# Side-chain replacements in a minibinder against an HxlR-type protein

The binder covers a largely nonpolar surface formed by several helices and an adjoining loop of its target, an HTH hxlR-type domain-containing protein from the Bacteroidota/Chlorobiota group. All structures and binding outcomes here are computed predictions, not measurements.

Target sequence: MIQLHDVKHCSSDYVIAVRDTLNVISGKWKLPIIGSLLYGKKRFKELERDLGKITPRMLSKELKELELNSIIKRSVYDTTPVTVEYELTPSGESIRAVLDVMVSWGLQHRQAVMKPEPMKPDPMSISANKA

Starting 75-residue binder: SYSFLFEGLDADENQILEAGVAGVLAEKFVKEGKLTLEEAIEILKELQEESDSEPFKEVAQQFIEKLEKELAAQQ

Backbone model:
């Protein structure tokens, strides 16, 4: 936290914080990775399975970036074979409230764009009267 | 449920979520007294103008309009 005696400067810092947060979570996979880890800590292969279409190279890159920004924690256990697990930090967990609102909004938007095609005919039901 | 996030977000869905994060954070900071409504509207308008994504702009606009109504209600 920066200055306390200058409320306007504190507000400017929070404008910057909005931008910094976007830079930290920006991209195709960071929010999905965070979303997967909200269900609990996971190993690399479990994340890869949850996120279906992500390549291992991309997952590794995204995890490194999230770790560098303290959103996730990577833990290495001296087991045979070595166990590596990923989990949200307290900072990463705090994004849950943001994601909860966004999941609700995204589902509403997805329903609007994924609704049955009322303008296009079902192959069986209304093809006879298009002109 | 977060399973919506796992099923193959396309580029538009990612932009929608990014705009939503910005909007929700700006609203959170206003509620906490850390941003004024004017500052929250300003940052969302800046992000909207900077974006090349129509879905991003659309979501940002929804947050902007909500905050503008809140600002008007304070007066």
């Amino acid at each position: 936290m920066i200055q306390l005696h200058d409320v306007k400067h504190c507000s400017s810092d929070y404008v910057i914080a909005v931008r910094d947060t976007l830079n930290v979570i920006s991209g195709k996979w960071k929010l999905p990775i965070i979303g997967s880890l909200l269900y609990g800590k996971k190993r690399f292969k479990e994340l890869e399975r949850d996120l279906g279409k992500i390549t291992p190279r991309m997952l590794s890159k995204e995890l490194k970036e999230l770790e560098l920004n303290s959103i996730i924690k990577r833990s290495v256990y001296d087991t045979t074979p070595v166990t590596v697990e990923y989990e949200l930090t307290p900072s990463g967990e705090s994004i849950r409230a943001v994601l909860d609102v966004m999941v609700s909004w995204g589902l509403q938007h997805r329903q609007a764009v994924m609704k049955p095609e009322p303008m296009k005919p079902d192959p069986m039901s209304i093809s006879a009267n298009k002109a | 449920s977060y399973s919506f996030l796992f099923e193959g977000l396309d580029a538009d869905e990612n932009q929608i979520l990014e705009a939503g994060v910005a909007g929700v954070l700006a609203e959170k900071f206003v509620k906490e007294g850390k941003l004024t409504l004017e500052e929250a509207i300003e940052i969302l308008k800046e992000l909207q103008e900077e974006s090349d994504s129509e879905p991003f702009k659309e979501v940002a606009q929804q947050f902007i309009e909500k905050l503008e109504k809140e600002l008007a209600a304070q007066q």

The binder meets this surface with an N-terminal loop and three helices. Each mutant is built from and compared with the template, the best design so far.

## Mutant 1: E18L, P55H, Q62M

Glu18 in helix 1 contacts target Ser26. In helix 3, Pro55 has no steady partner and Gln62 grazes target Trp105. Predicted binding surpasses that of the template, and all three replacements are kept. Leu18 adds target Leu22 and Ile25, while Met62 rests against Trp105. Added nonpolar contact may help, though no replacement is isolated.

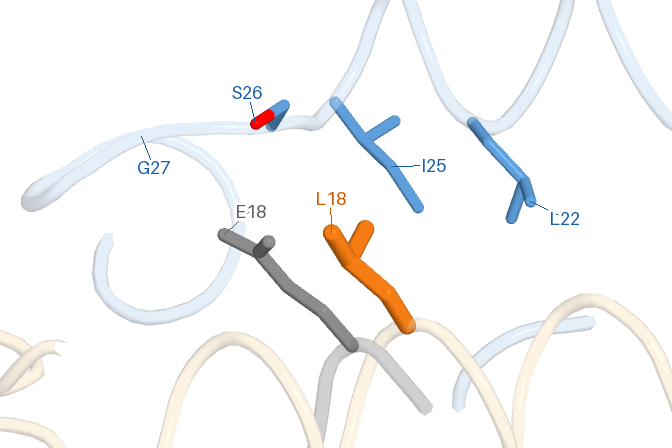
E18L, with the old side chain gray, the new one orange, and target Leu22, Ile25, Ser26 and Gly27 blue. The close-ups each come from a single predicted structure, whose polar contacts are dashed; the text goes by what most predictions agree on, which may be fewer bonds.

## Mutant 2: E7K, L9K, E58D

Loop residue Leu9 contacts target Lys28, Leu31 and Pro32, sharing a backbone hydrogen bond with Lys28. Glu7 skims target Lys28 and Trp29, and Glu58 target Trp105. Computed affinity falls far below the template's. The binder shifts, and none of the new residues holds a contact. Placing charge at a nonpolar patch is a plausible cause.

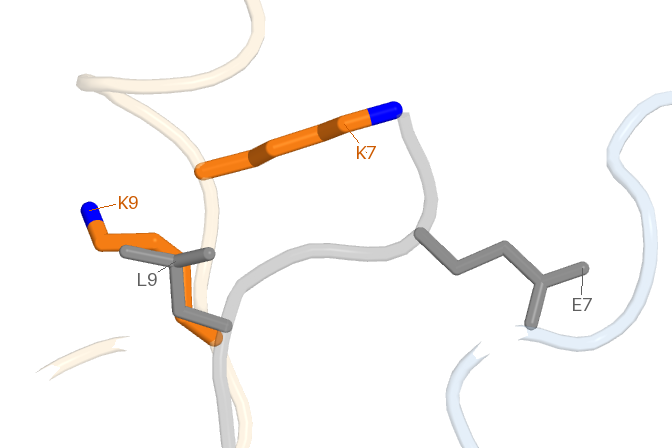
L9K and E7K, with the old binder overlaid on the new pose.

## Mutant 3: L25D

Leu25 in helix 1 lies against target Val18 and Thr21. Set against the template, this mutant is predicted to be much weaker. No reliable pose emerges, probably because burying a carboxylate here is costly.

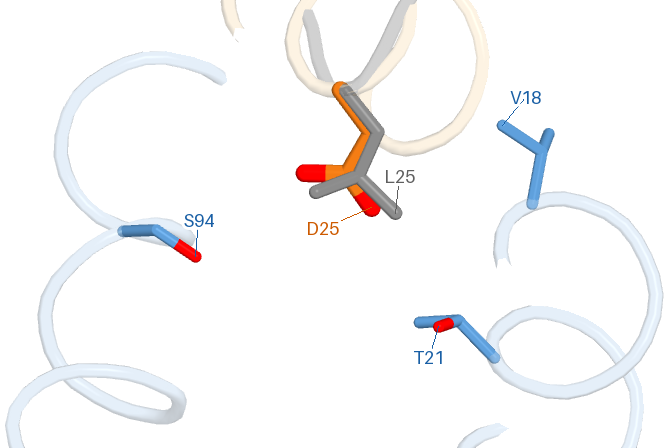
L25D overlaid on the earlier pose, beside target Val18, Thr21 and Ser94.

## Mutant 4: E7K

Glu7 lightly touches target Lys28 and Trp29. The modelled complex is tighter than the template's, so Lys7 is carried forward. It grazes the same residues, leaving the gain unexplained by contacts. Mutant 2 therefore probably suffered from its other replacements.

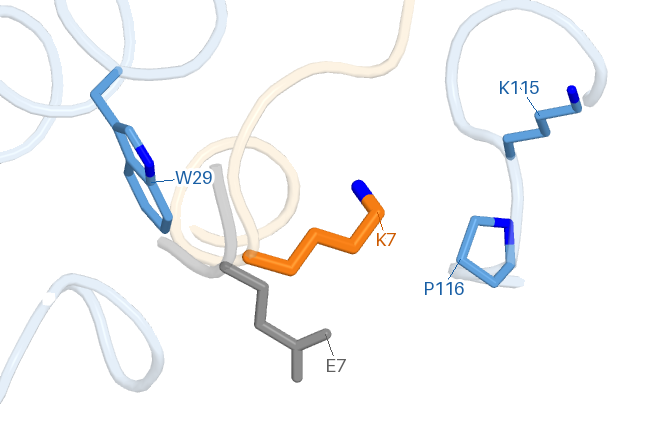
E7K beside target Trp29, Lys115 and Pro116.

## Mutant 5: E13H

Glu13, early in helix 1, brushes target Met114. Predicted binding trails the template's by a wide margin. His13 hydrogen-bonds to the backbone of target Val113, but binder Leu9 and Asn14 lose packing against target Lys28 and Gly27. Those losses may outweigh the new bond.

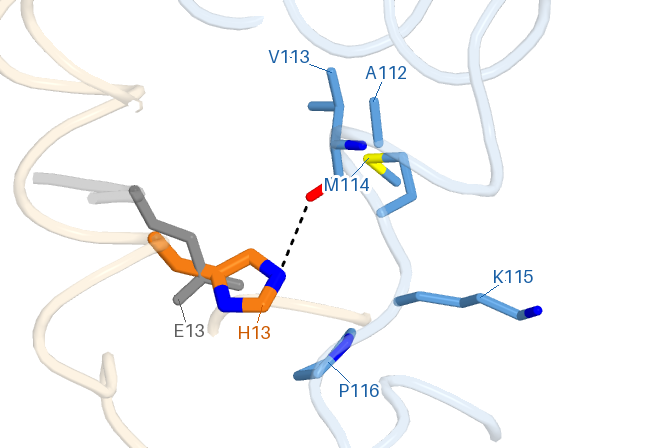
E13H beside target Val113, Met114 and Lys115.

## Mutant 6: Y2S, G20A, A22S

Loop residue Tyr2 nestles among target Leu38, Tyr39, Leu99 and Val103 and hydrogen-bonds to Asp100. In helix 1, Gly20 skims target Val98 and Met102, and Ala22 meets target Leu22. Expected affinity is far below the template's. In a shifted pose, Ala20 reaches target Met102 and Ser22 retains Leu22, but Ser2 has no lasting contact. Losing the aromatic ring likely contributes.

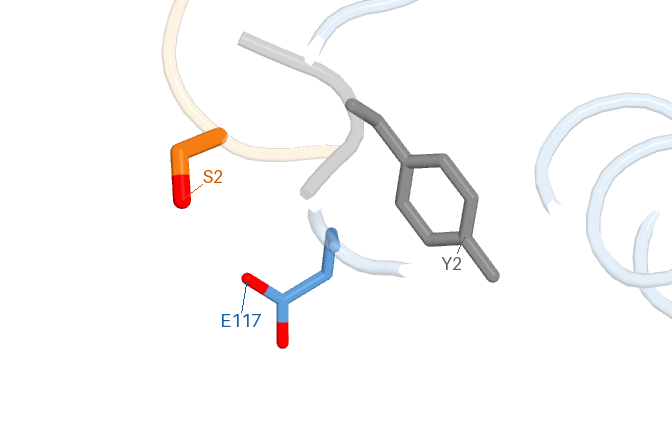
Y2S with target Glu117, the old binder overlaid on the new pose.

## Mutant 7: G8V

Loop residue Gly8 grazes target Lys28, Trp29 and Pro32. This mutant is computed to be a far weaker binder than the template. The pose moves, Val8 finds no partner, and neighbouring Leu9 loses its backbone bond to target Lys28. Glycine may permit a loop shape that branched valine resists.

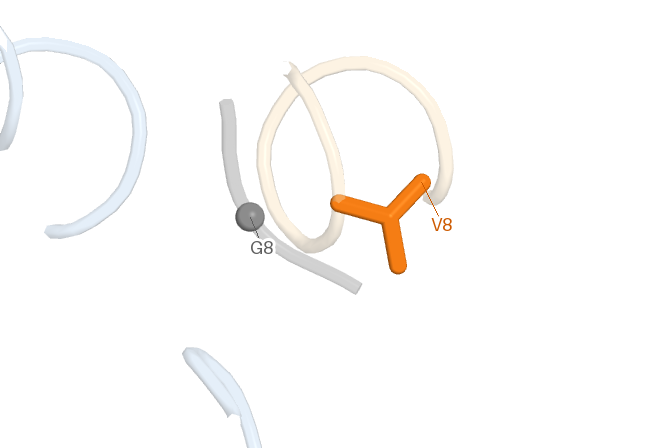
G8V, with the old binder overlaid on the new pose.

## Mutant 8: E13D, E50Q

Glu13 brushes target Met114, and Glu50 in helix 2 forms a salt bridge with target Arg19. The complex is predicted to be much less tight than the template's. Its pose is uncertain, so contacts offer no explanation, although glutamine lacks the charge for that bridge.

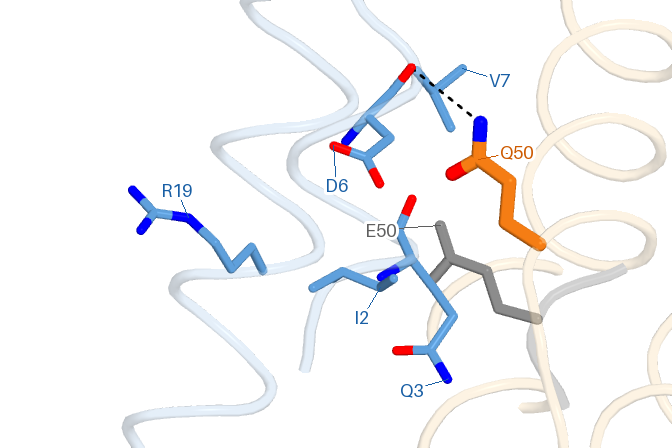
E50Q beside target Ile2, Val7 and Arg19.

## Mutant 9: S1I, L9E, D12E

Ser1 skims target Tyr39 and Val103, Leu9 holds target Lys28, Leu31 and Pro32, and Asp12 has no steady partner. Modelled binding falls far short of the template's. The binder shifts: Ile1 meets target Val103, and Glu9 pairs with target Lys53. As in mutant 2, charge at position 9 seems to cost the nonpolar contacts.

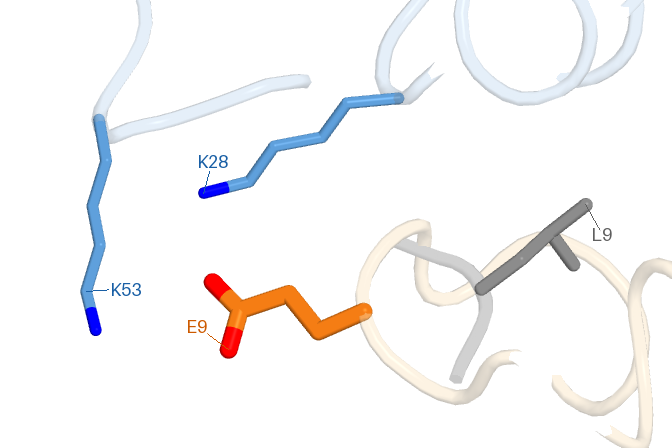
L9E with target Lys28 and Lys53, the old binder overlaid on the new pose.

## Mutant 10: Y2S, S3N, N14R

Tyr2 fills its site beside target Tyr39, which Ser3 grazes, and Asn14 hydrogen-bonds to the backbone of target Gly27. Predicted affinity lags far behind the template's. In the shifted pose, Arg14 touches target Gly27 and Lys28 without that bond, and Ser2 disengages. Either loss could be responsible.

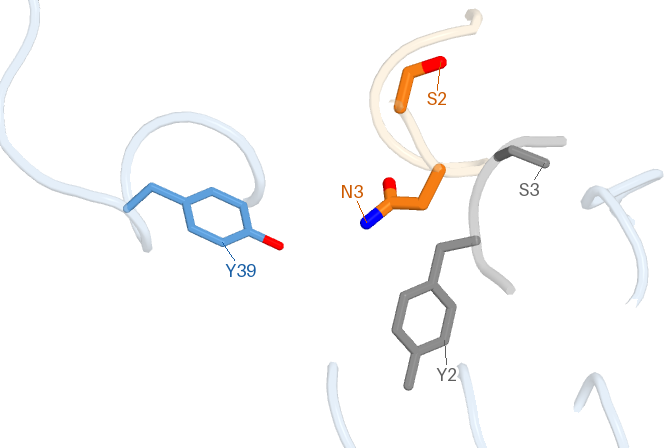
Y2S and S3N with target Tyr39, the old binder overlaid on the new pose.

## Mutant 11: F4M, A22V

Loop residue Phe4 lies against target Val103 and Met114, and Ala22 against target Leu22. Relative to the template, much weaker binding is expected. The binder cannot be placed reliably, so the lost ring and crowding by valine remain only possible causes.

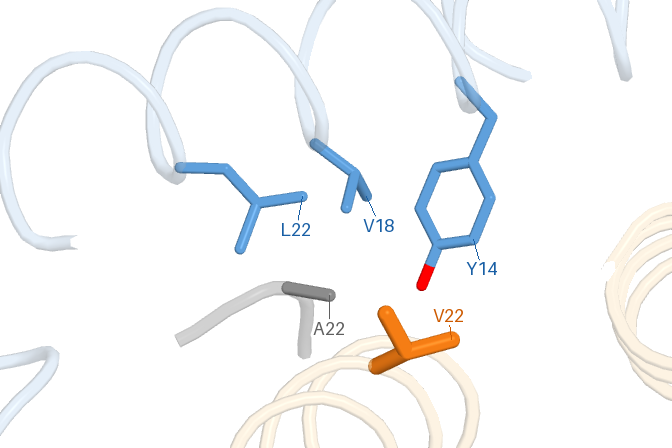
A22V beside target Tyr14, Val18 and Leu22.

## Mutant 12: L18E, E46Y

Leu18 contacts target Leu22, Ile25 and Ser26, while Glu46 in helix 2 forms a salt bridge with target Arg19. The modelled complex binds more tightly than the template's, and both replacements are kept.

The binder settles differently, with Tyr46 against target Val7 and the restored Glu18 against target Ile2 and Leu22. Binder Phe4, Leu17 and Val21 gain nonpolar contacts, while Leu5 and Phe6 lose some. The benefit may come from this overall repacking.

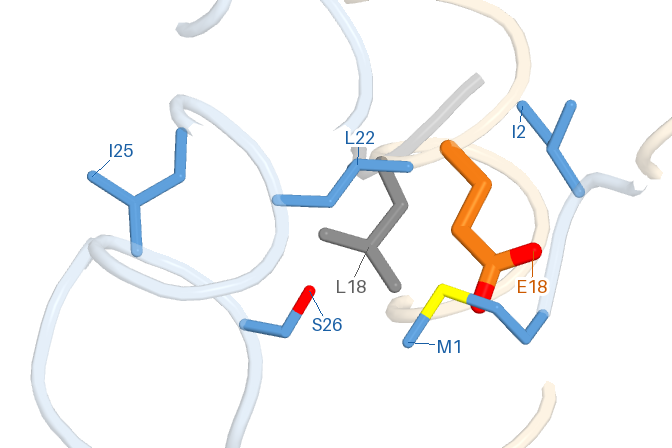
L18E beside target Ile2, Leu22, Ile25 and Ser26.

## Mutant 13: K7L, A22R, F56L

Lys7 skims target Lys28 and Trp29, the Ala22 backbone now hydrogen-bonds to target Tyr14, and Phe56 in helix 3 contacts target Ile2. Computed binding is far below the template's. Arg22 keeps the bond and adds target Val18, but Leu7 and Leu56 lack steady contacts. Lost aromatic packing or charge beside Val18 may be responsible.

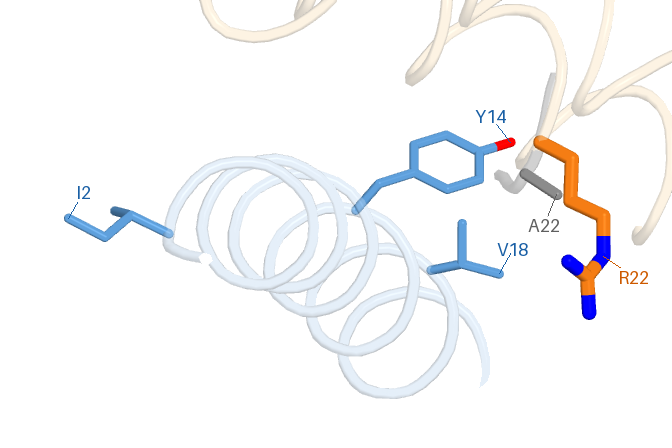
A22R beside target Ile2, Tyr14 and Val18.

## Mutant 14: N14L, L25V, Y46E

Asn14 bonds to target Gly27, Leu25 covers target Tyr14, Ala17 and Val18, and Tyr46 meets target Val7. Expected affinity trails the template's greatly. The pose shifts, Leu14 lacks the hydrogen bond, Val25 reaches only Val18, and Glu46 has no stable partner. Each loss could contribute.

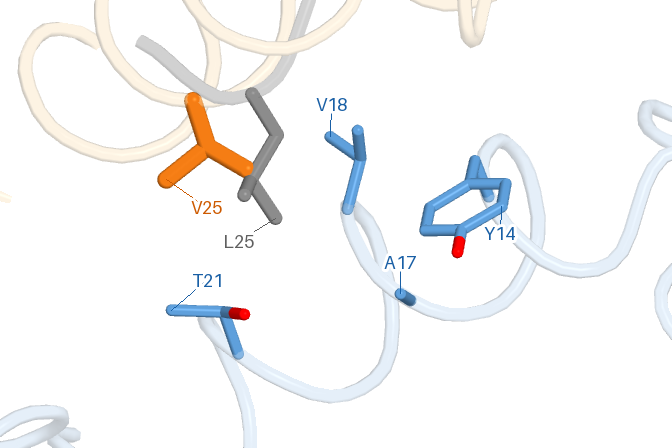
L25V beside target Tyr14, Ala17, Val18 and Thr21.

## Mutant 15: V21Y

Val21 in helix 1 sits among target Val18, Thr21, Leu22 and Val98. Compared with the template, the mutant is a much weaker binder in the prediction. Tyr21 keeps these partners and adds a hydrogen bond to target Thr21, so its contacts do not explain the drop. The ring may be too bulky.

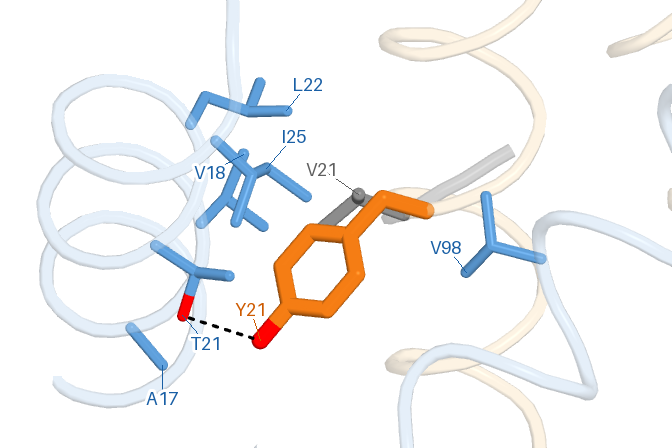
V21Y among target Val18, Thr21, Leu22 and Val98.

## Mutant 16: Y2S, Y46E, H55F

Tyr2 occupies its site by target Tyr39 and Asp100, Tyr46 touches target Val7, and His55 now meets target Trp105. The computed complex is far looser than the template's. Phe55 retains Trp105, but the binder shifts, Glu46 only grazes target Arg19, and Ser2 again disengages. The missing tyrosines are the likelier cause.

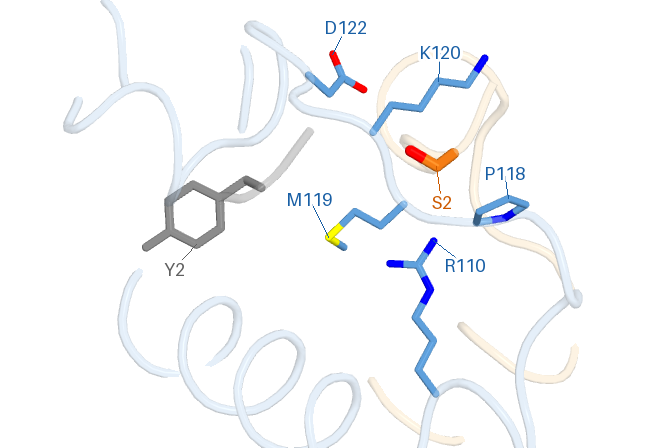
Y2S with target Arg110, Pro118 and Met119, the old binder overlaid on the new pose.

## Mutant 17: H55Y

His55 rests against target Trp105. Predicted binding resembles that of the template, which stays unchanged. Tyr55 makes the same contact, suggesting that either ring suits the indole.

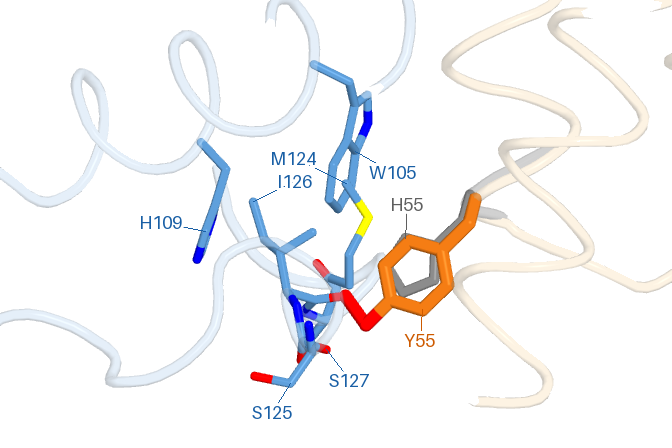
H55Y beside target Trp105 and His109.

## Mutant 18: F29Y, F63M

Phe29 in helix 1 covers target Asp13, Tyr14 and Ala17, and Phe63 in helix 3 contacts target Val101. Modelled affinity falls far below the template's. In a shifted pose, Tyr29 keeps only Tyr14 and Met63 scarcely reaches Val101. Poorer nonpolar fit at either position could account for this.

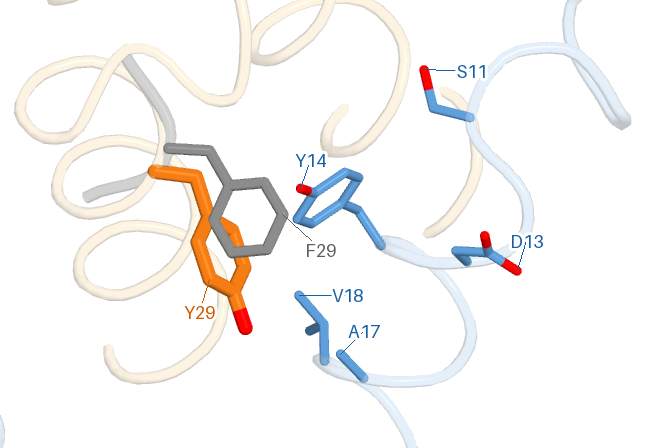
F29Y beside target Asp13, Tyr14 and Ala17.

## The best design and what the target favors

Mutant 12 ranks highest, with predicted binding far stronger than the starting design's. It carries E7K, E46Y, P55H and Q62M.

Final sequence: SYSFLFKGLDADENQILEAGVAGVLAEKFVKEGKLTLEEAIEILKYLQEESDSEHFKEVAQMFIEKLEKELAAQQ

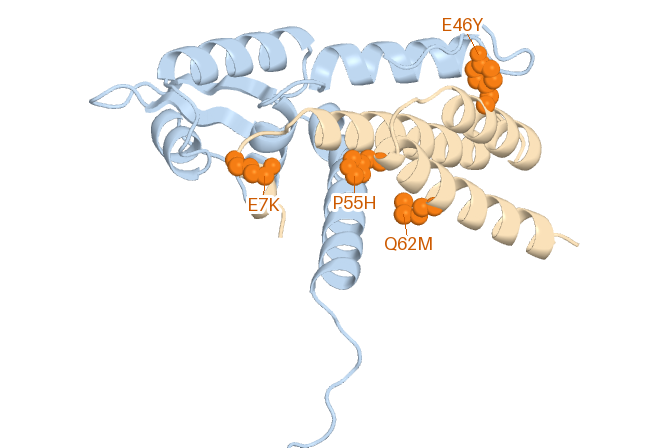
The final complex, with the target pale blue, the binder pale orange, and side chains that differ from the start as orange spheres.

The predictions favor a binder loop with aromatic Tyr2, Phe4 and Phe6, lysine over glutamate at 7, glycine at 8, and nonpolar Leu9 against target Leu31 and Pro32. In helix 1 they favor Glu13, hydrogen-bonding Asn14, and a nonpolar face of Ile16, Leu17, compact Val21, Val24, Leu25 and Phe29. Rings at binder positions 46, 55, 56 and 63 cover target Val7, Trp105, Ile2 and Val101, respectively.

Single replacements argue against valine at 8, histidine at 13, tyrosine at 21 and aspartate at 25. Serine at 2 and charge at 9 also look unfavorable, though they were tested only alongside other changes. Overall, the predictions favor preserving nonpolar fit and the loop's backbone contacts over adding an isolated hydrogen bond or salt bridge.